Nanobody mutations against bacterial 6-carboxy-5,6,7,8-tetrahydropterin synthase

The starting design is a nanobody that sits against a patch of helices and loops on bacterial 6-carboxy-5,6,7,8-tetrahydropterin synthase, using framework residues as well as its CDRs. All structures and binding effects here come from computation, not experiment.

Target sequence: MLLLTKKTRFCCSHTLRKKEWNDQKNFEVFGQCSNLHGHNYILEVTVRGDINDESGMIINLNTVGKIVNEKIVNVIDHTNLNTDIPAFTDRVPTLENMVMVFWDWLEQALPPGTLAKLTLYETENNKIEYTKE

Starting nanobody sequence: QVQLVESGGGLVQAGGSLRLSCAASESISSFSIIGWFRQAPGPEREFVATIIQSLDSEYYRNSVKGRFTISRDNAKNTVYLQMNNMKPEDTAVYYCAAKLRTSYGYYSGYFYWGQGTQVTVSS

Computed backbone of the complex, before any changes:
């Protein structure tokens, strides 16, 4: 099975907090992440599919890059996730929730069955991987 | 430089309605996000209603769903917020805000803010 990966970057800020919890509980659960901070994220979008007999490609990587730019980067880059992005007004913007939101946005934009995996780094040492199956 | 100018704020009785307008200096299609945010005394500003154009979707804060409606008039470069059945907790300065879409690949545009318009809901 061939897998094709497009890497992109963005930055945003967030606070890991639940509105239902007081400051003490939020600090106990999220620690320093309960204060406003940001990351330079790396997102790897991995797609799969059959090789097109005429082009020799699964999909054009420039097309994947344009979709990721429009659906992710142009929406979230240089924003505060908690205040600016509707998906995170009632959902803590953890690495886990971010990657699942991005999956939903990209899955709707890519041909069915094309999206294979998302890998999201918040630092070079910390990443999450998400696959639906 | 993008300019956003709000109008339509004012004083309204609880249960009443107001319509806010945001005139943009650019075509609405130039923005990845355009919509309405508000700030009451104390808390940080909060999302009210936005259009995220690349997702072809309109979004509402839960507390305003069913009462507020965002819309646009592309010919006038204007976005509207129709606010019905208003409550005292809707009292705030309402800001129009937009994030400029760019064609430069990895660059995204700035988030631009209007000057704000006061909305006061009396009981």
């Amino acid at each position: 099975m061939l897998l094709l990966t497009k890497k992109t970057r963005f930055c945003c800020s967030h606070t890991l907090r639940k509105k239902e919890w007081n400051d003490q509980k939020n600090f106990e659960v999220f620690g320093q992440c309960s204060n406003l901070h940001g990351h330079n994220y790396i997102l790897e979008v991995t797609v799969r599919g059959d090789i097109n007999d005429e082009s020799g490609m699964i999909i054009n990587l420039n097309t994947v890059g344009k979709i990721v730019n429009e659906k992710i980067v142009n929406v979230i880059d240089h924003t505060n996730l908690n205040t600016d992005i509707p998906a995170f007004t009632d959902r803590v913007p953890t690495l886990e929730n971010m990657v699942m939101v991005f999956w939903d946005w990209l899955e709707q934009a890519l041909p069915p069955g094309t999206l294979a995996k998302l890998t999201l780094y918040e630092t070079e040492n910390n990443k999450i991987e998400y696959t639906k199956e | 430089q993008v300019q956003l100018v709000e109008s339509g704020g004012g004083l309204v009785q609880a249960g009443g309605s107001l319509r806010l307008s945001c005139a943009a200096s650019e075509s609405i299609s130039s923005f990845s996000i355009i919509g309405w945010f508000r700030q009451a005394p104390g808390p940080e500003r909060e999302f009210v209603a936005t259009i995220i154009q690349s997702l072809d979707s309109e979004y509402y804060r839960n507390s305003v769903k069913g009462r507020f409606t965002i819309s646009r008039d592309n010919a006038k470069n204007t976005v509207y917020l129709q606010m019905n059945n208003m409550k005292p907790e809707d009292t705030a300065v309402y800001y129009c805000a937009a994030k400029l879409r760019t064609s430069y690949g990895y660059y995204s545009g700035y988030f631009y803010w209007g000057q704000g318009t006061q909305v006061t809901v009396s009981s």

Numbering is sequential along each chain, with no antibody scheme applied. In CDR1, Ser32 and Ile33 meet the target's helical Asn74 and Val75. CDR2 lies against target Glu70, Lys71, Val75, Pro86 and Trp105, while CDR3 reaches from Glu70 to the loop carrying Asp77 and Thr79. The framework covers target Asp84, Pro86, Thr89 and Asp90. Every mutation is in the nanobody, and each round is compared with the current lead, initially the starting design.

Round 1. With p.Tyr59Arg and p.Arg101Thr together, predicted binding is greatly reduced. In the current lead, Tyr59 of CDR2 packs against target Pro86, and Arg101 of CDR3 forms a salt bridge with target Glu70. The variant cannot be placed with confidence. An aromatic ring suits a proline surface and threonine cannot replace a positive charge, so either mutation could be responsible.

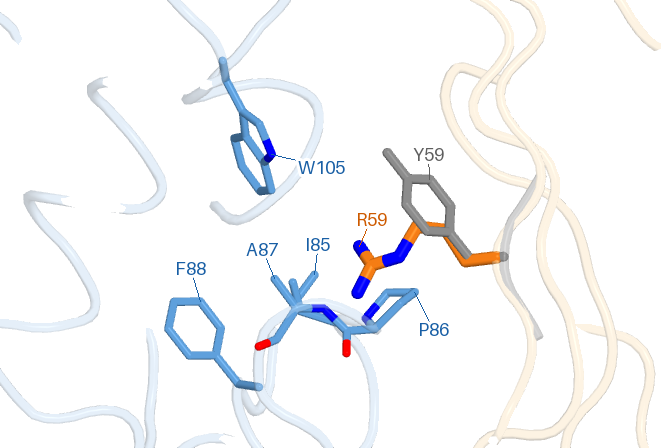
The p.Tyr59Arg variant laid onto the earlier pose near target Pro86, with the old side chain gray, the new one orange and target residues blue. These views use one predicted model apiece and draw its polar contacts as dashes; the discussion ignores those that don't recur across predictions.

Round 2. The CDR3 pair p.Lys99His and p.Ser108Arg comes out far behind in the prediction. Lys99 hydrogen-bonds to the backbone of target Asn74 and Asp77 and rests against Val75 and Thr79, while Ser108 hydrogen-bonds to Asp77. No reliable pose emerges for the variant. Histidine may lack lysine's reach, and arginine, though complementary in charge to Asp77, may be too large for the serine's place.

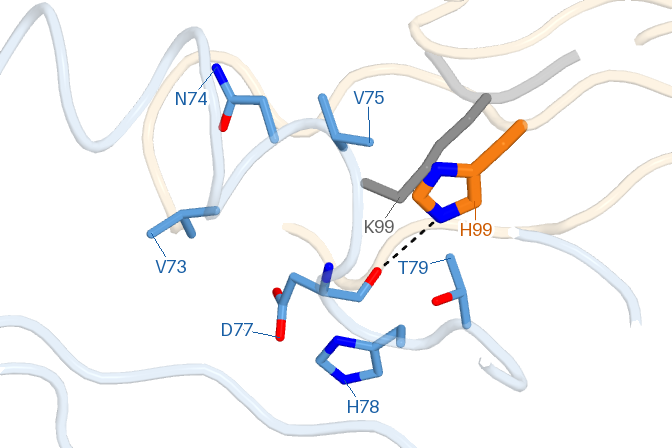
Close-up of p.Lys99His with target Asn74, Val75, Asp77 and Thr79.

Round 3. Combining p.Ser54Asp with p.Arg101Trp has a strongly negative predicted effect. Ser54 in CDR2 hydrogen-bonds to the backbone of target Glu70 and, through its own backbone, to Lys71. The variant's placement is uncertain, but charge offers a plausible explanation: an acid arrives beside Glu70 just as that residue loses its arginine partner.

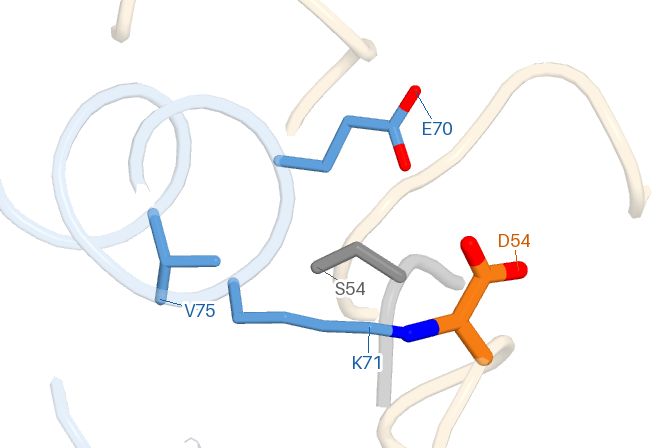
Close-up of p.Ser54Asp with target Glu70, Lys71 and Val75.

Round 4. On its own, p.Leu55Ser is predicted to be highly damaging. This CDR2 leucine lies against target Lys71 and Trp105, and without it the model finds no dependable pose. The tryptophan ring and the lysine's hydrocarbon stem offer a nonpolar surface that a small, polar serine probably cannot cover.

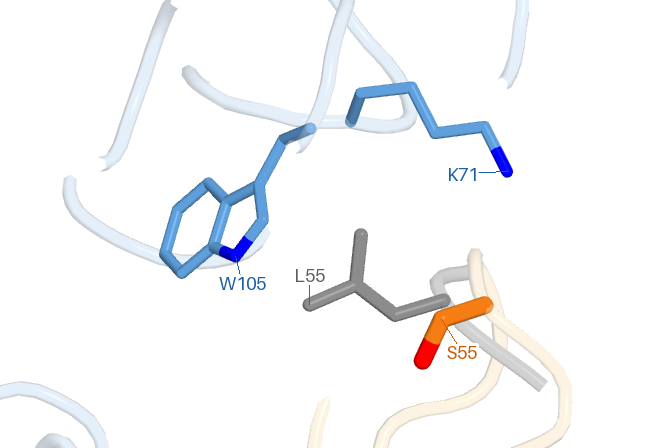
Close-up of p.Leu55Ser with target Lys71 and Trp105.

Round 5. The variant carrying p.Thr50Arg and p.Gly105Ser is far inferior by the score. Thr50 in CDR2 only grazes target Pro86, as Gly105 in CDR3 does target Asn69, and the variant has no trustworthy pose. Such light contacts explain little. Arginine might crowd the Pro86 loop, or serine might disfavor a backbone shape that glycine allows.

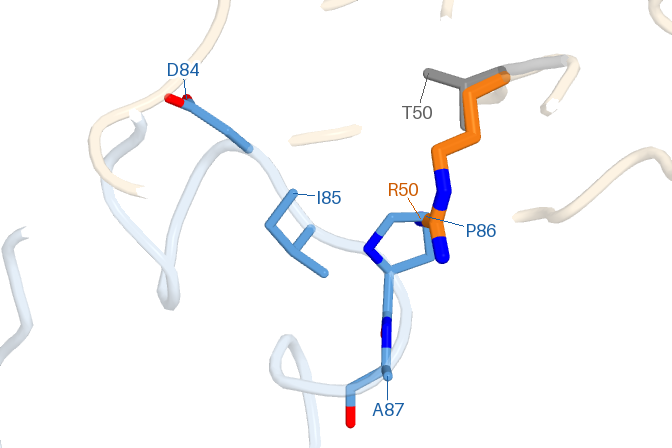
The p.Thr50Arg variant laid onto the earlier pose beside target Asp84, Ile85, Pro86 and Ala87.

Round 6. Predicted binding is reduced by p.Tyr59Met with p.Ser108Met. The pair removes the ring on target Pro86 and the hydroxyl beside target Asp77, and the resulting pose is uncertain. Flexible methionine may match the proline less well or take up too much room near Asp77. The starting design remains the current lead.

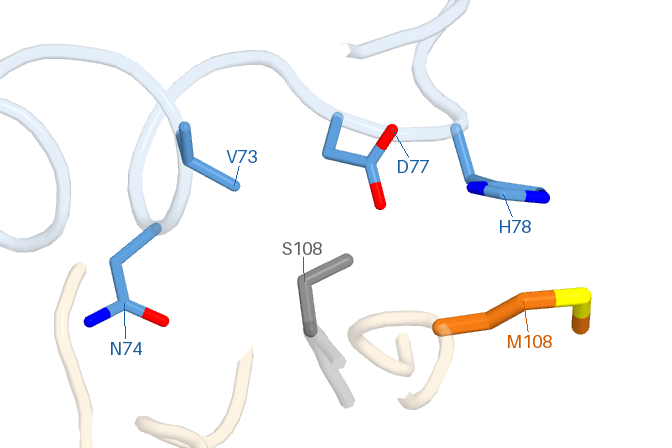
Close-up of p.Ser108Met with target Val73, Asn74, Asp77 and His78.

Round 7. Together, p.Thr102Val and p.Tyr104Asp in CDR3 improve predicted binding. Thr102 only brushes target Asn74, whereas Val102 hydrogen-bonds through its backbone to Asn69 and Asn74. Position 104 has no consistent target contact before or after. Elsewhere, nanobody Ser54 gains a hydrogen bond to Glu70, and Lys99 loses its bond to the Asn74 backbone. Since the new bonds at 102 use the main chain, the loop may simply sit better, though neither mutation can be credited alone. Both enter the current lead.

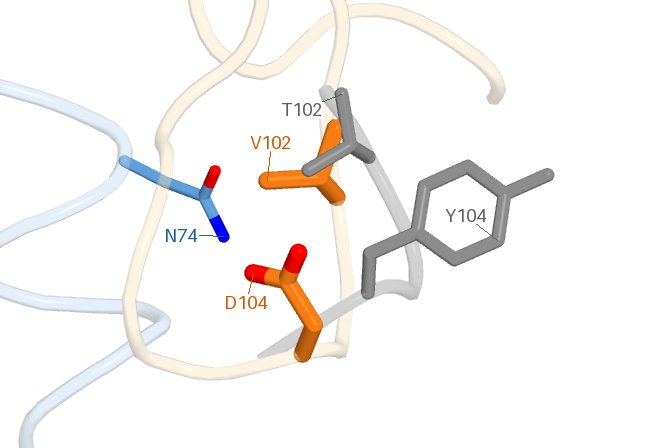
Close-up of p.Thr102Val and p.Tyr104Asp with target Asn74.

Round 8. The single mutation p.Ser108Gly comes out ahead in the prediction. In the current lead, Ser108 touches target Val73 and Asp77 and hydrogen-bonds to Asp77 through both side chain and backbone. Glycine keeps only the backbone bond, but nanobody Lys99 regains its bond to the Asn74 backbone and Arg101 now packs against Glu70. Removing the side chain may let CDR3 settle more comfortably, which would also fit the setbacks with arginine and methionine here. Gly108 is carried forward.

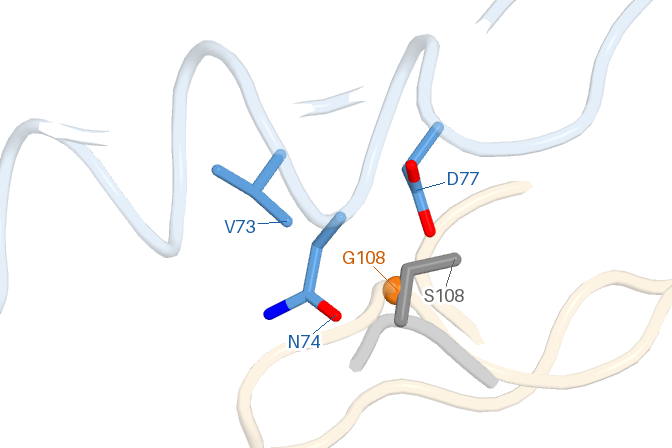
Close-up of p.Ser108Gly with target Val73, Asn74 and Asp77.

Round 9. For p.Arg101Tyr with p.Gly108Pro, the predicted effect is strongly negative. Tyr101 lies against target Glu70 and Asn74 but cannot form the salt bridge. Proline has no backbone NH to donate, and Pro108 makes only glancing contact with Asp77, where glycine has a hydrogen bond. Nanobody Ser54 also loses a hydrogen bond to Glu70. Polar contacts thus disappear at both acidic residues, and either loss may matter.

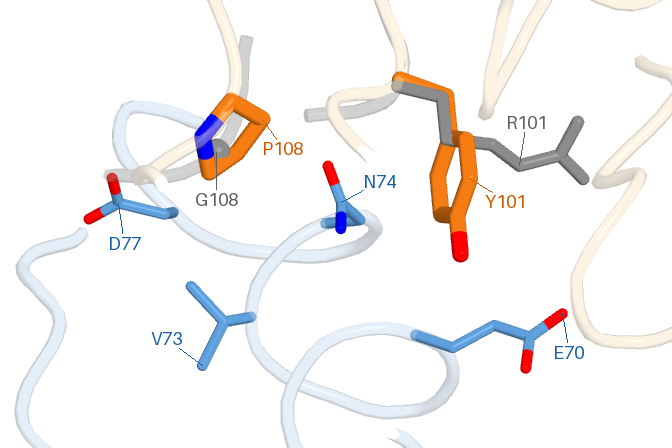
Close-up of p.Arg101Tyr and p.Gly108Pro with target Glu70, Val73, Asn74 and Asp77.

Round 10. Pairing p.Arg101Asn with p.Gly108Leu leaves the design far behind in the prediction. The current lead has the salt bridge to target Glu70 and the backbone bond to Asp77 at these positions, while the variant cannot be reliably positioned. Asparagine is short and neutral, and leucine adds bulk where glycine has none, so both are plausible causes.

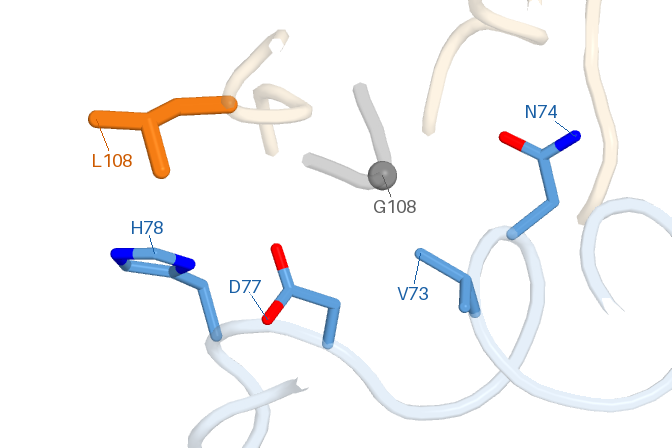
The p.Gly108Leu variant laid onto the earlier pose near target Val73, Asn74, Asp77 and His78.

Round 11. Predicted binding is sharply reduced by p.Gly109Glu alone. Gly109 in CDR3 only skims target Asn74, and the glutamate finds no lasting partner. Nanobody Tyr110 gains packing on His78, but hydrogen bonds are lost from Ser54 to Glu70, from Val102 to Asn69 and from Gly108 to Asp77. These scattered losses suggest that the loop shifts, perhaps because it needs glycine's flexibility or because an added acid is unwelcome on this acidic surface.

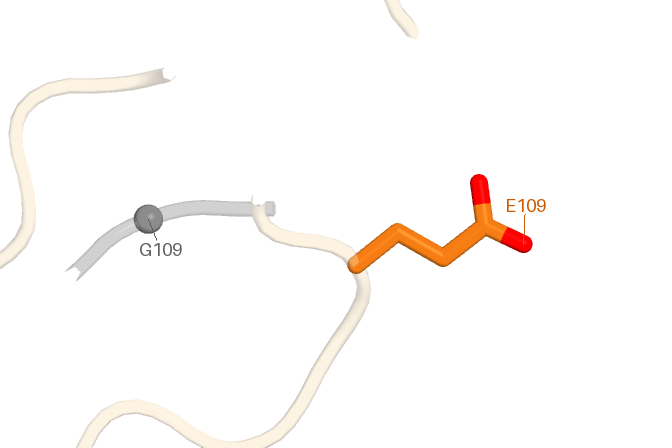
Close-up of p.Gly109Glu with the old binder laid onto the new pose and no target residue near enough to draw.

Round 12. By the score, p.Arg101His is inferior to the current lead. Histidine packs against target Asn74 and hydrogen-bonds to it, but gives up the salt bridge and packing with Glu70. Nanobody Ser54 again loses a bond to Glu70. Position 101 changes alone here, which supports the inference that it needs a long, positive side chain, consistent with the paired variants carrying threonine, tryptophan, tyrosine or asparagine.

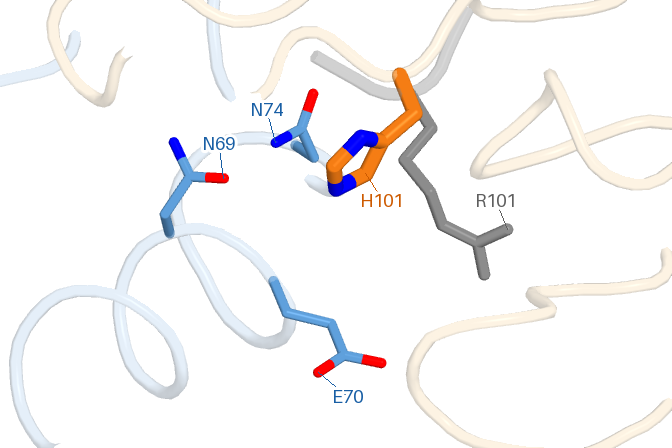
Close-up of p.Arg101His with target Asn69, Glu70 and Asn74.

Round 13. The combination of p.Ser57Gly and p.Tyr107Phe is predicted to be advantageous. Position 57 in CDR2 has no sustained target contact in either form. In CDR3, Tyr107 lightly touches target Val73, Asp77 and His78, whereas Phe107 packs against His78. Nanobody Asp56 gains a salt bridge with Lys71, and framework Phe47 a main-chain hydrogen bond with Thr83. Arg101 loses its packing on Glu70 but keeps the salt bridge. Dropping the hydroxyl may help the ring settle, or glycine may free neighboring Asp56 to reach the lysine; the effects are not separated. Both mutations join the current lead.

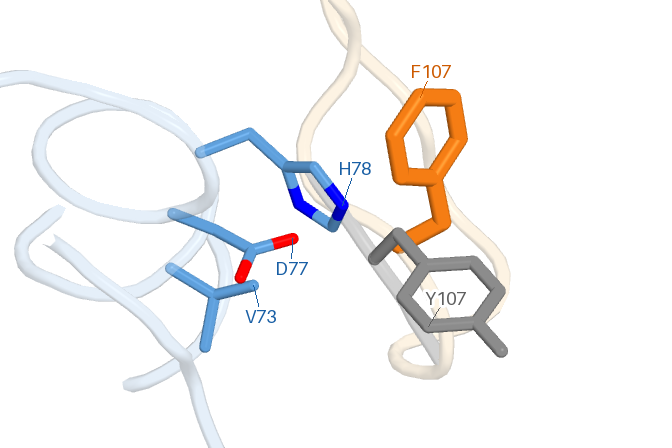
Close-up of p.Tyr107Phe with target Val73, Asp77 and His78.

Round 14. With p.Glu58Asp and p.Asp104Ile, predicted binding is essentially unchanged. Neither acid at CDR2 position 58 engages the target consistently. Ile104 packs against target Gly65, Lys66 and Asn69, where Asp104 has no stable contact, yet this extra surface brings the pair no evident gain. Neither mutation is kept.

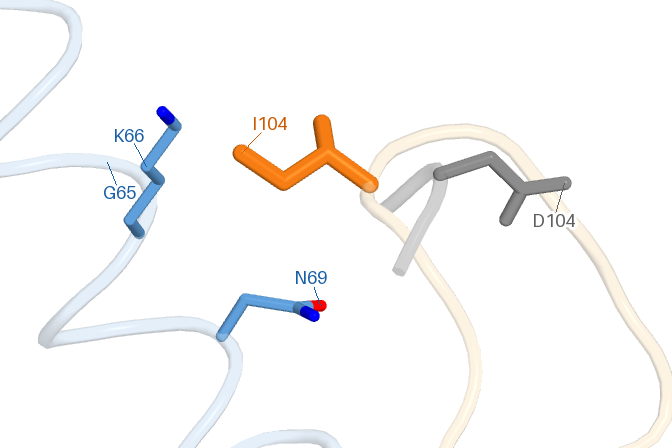
Close-up of p.Asp104Ile with target Gly65, Lys66 and Asn69.

Round 15. Taken alone, p.Glu58Asp is predicted to be tolerated, with no clear benefit. The shorter side chain keeps its charge and still makes no regular contact with the target. This suggests that Ile104 in the previous round is also roughly neutral, with no hidden gain being canceled by Asp58. The current lead retains Glu58.

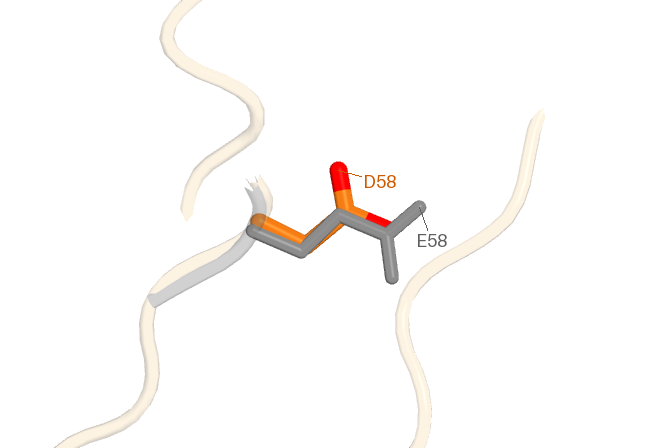
Close-up of p.Glu58Asp, with no target residue near enough to draw.

Round 16. The predicted effect of p.Leu55Val is strongly negative. In the current lead, Leu55 spans target Lys71, Val75 and Trp105, but valine reaches only Trp105. Nanobody Ser54 gains packing on Lys71 while losing a hydrogen bond to Glu70. The salt bridge from Asp56 to Lys71 also goes, as does framework Glu44's contact with Thr83. Taken with the serine result, this suggests that the site needs leucine's reach as well as its hydrophobicity.

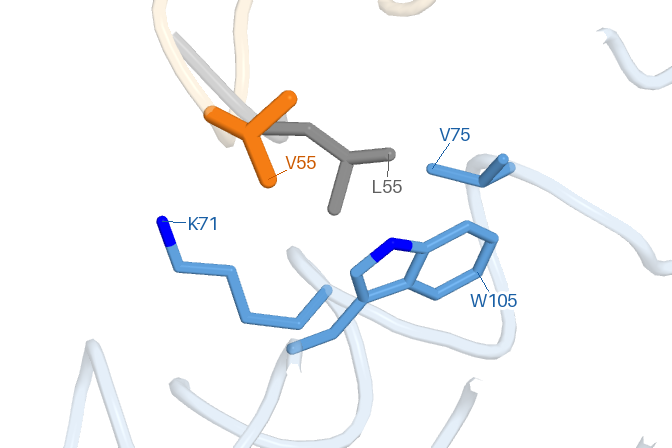
Close-up of p.Leu55Val with target Lys71, Val75 and Trp105.

Round 17. The CDR3 mutations p.Phe107Val and p.Tyr110Asp come out about level in the prediction. Both original rings rest on target His78, and their replacements hardly reach it. Nanobody Asp104 picks up packing on Asn69, while Lys99 loses its bond to the Asn74 backbone. Aromatic packing on His78 therefore appears dispensable, which cautions against crediting it for the gain in round 13. The current lead stays as it is.

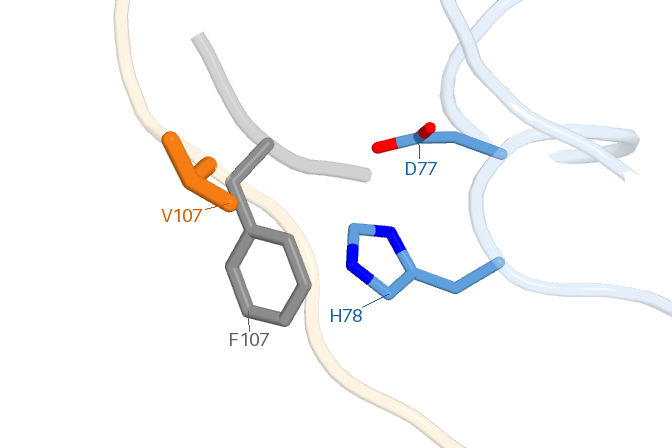
Close-up of p.Phe107Val with target Asp77 and His78.

The best design overall is the lead from round 13, carrying p.Ser57Gly, p.Thr102Val, p.Tyr104Asp, p.Tyr107Phe and p.Ser108Gly. It is far superior to the start by the score, and its interface is modelled with confidence.

Final nanobody sequence: QVQLVESGGGLVQAGGSLRLSCAASESISSFSIIGWFRQAPGPEREFVATIIQSLDGEYYRNSVKGRFTISRDNAKNTVYLQMNNMKPEDTAVYYCAAKLRVSDGYFGGYFYWGQGTQVTVSS

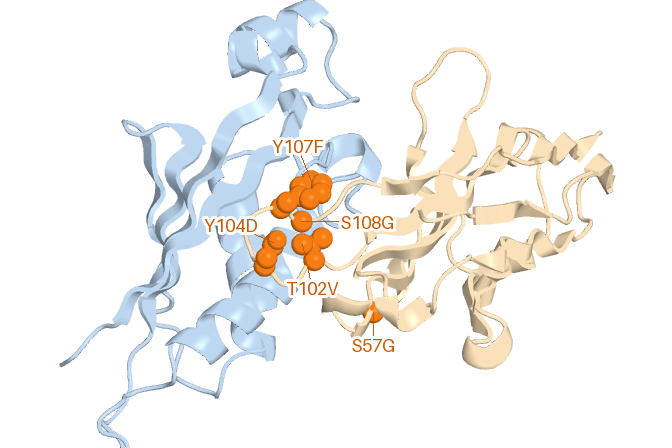
The whole final complex, with the target pale blue, the nanobody pale orange and side chains that differ from the start as orange spheres.

Against this target, the predictions favor a leucine at nanobody position 55 to cover target Lys71, Val75 and Trp105, and an arginine at 101 to pair with Glu70. They favor glycine at 108 and 109, in a CDR3 whose backbone bonds to Asp77 from position 108 and to Asn69 and Asn74 from 102. Single mutations support the choices at 55, 101, 108 and 109. The case for keeping Ser54 beside Glu70, Tyr59 on Pro86 and Lys99 against the Asn74 and Asp77 backbone rests on paired mutations and is less certain.

The final model also relies on untested contacts, including nanobody Asp56 with target Lys71, Ile33 and Ile52 on Val75, Phe47 on Pro86, and Phe37 and Phe111 on Asp84. Positions 58, 104, 107 and 110 appear more forgiving, at least for the replacements tried. The predictions argue against shortening the side chain at 55, removing the positive charge at 101, adding bulk or proline at 108, and placing glutamate at 109.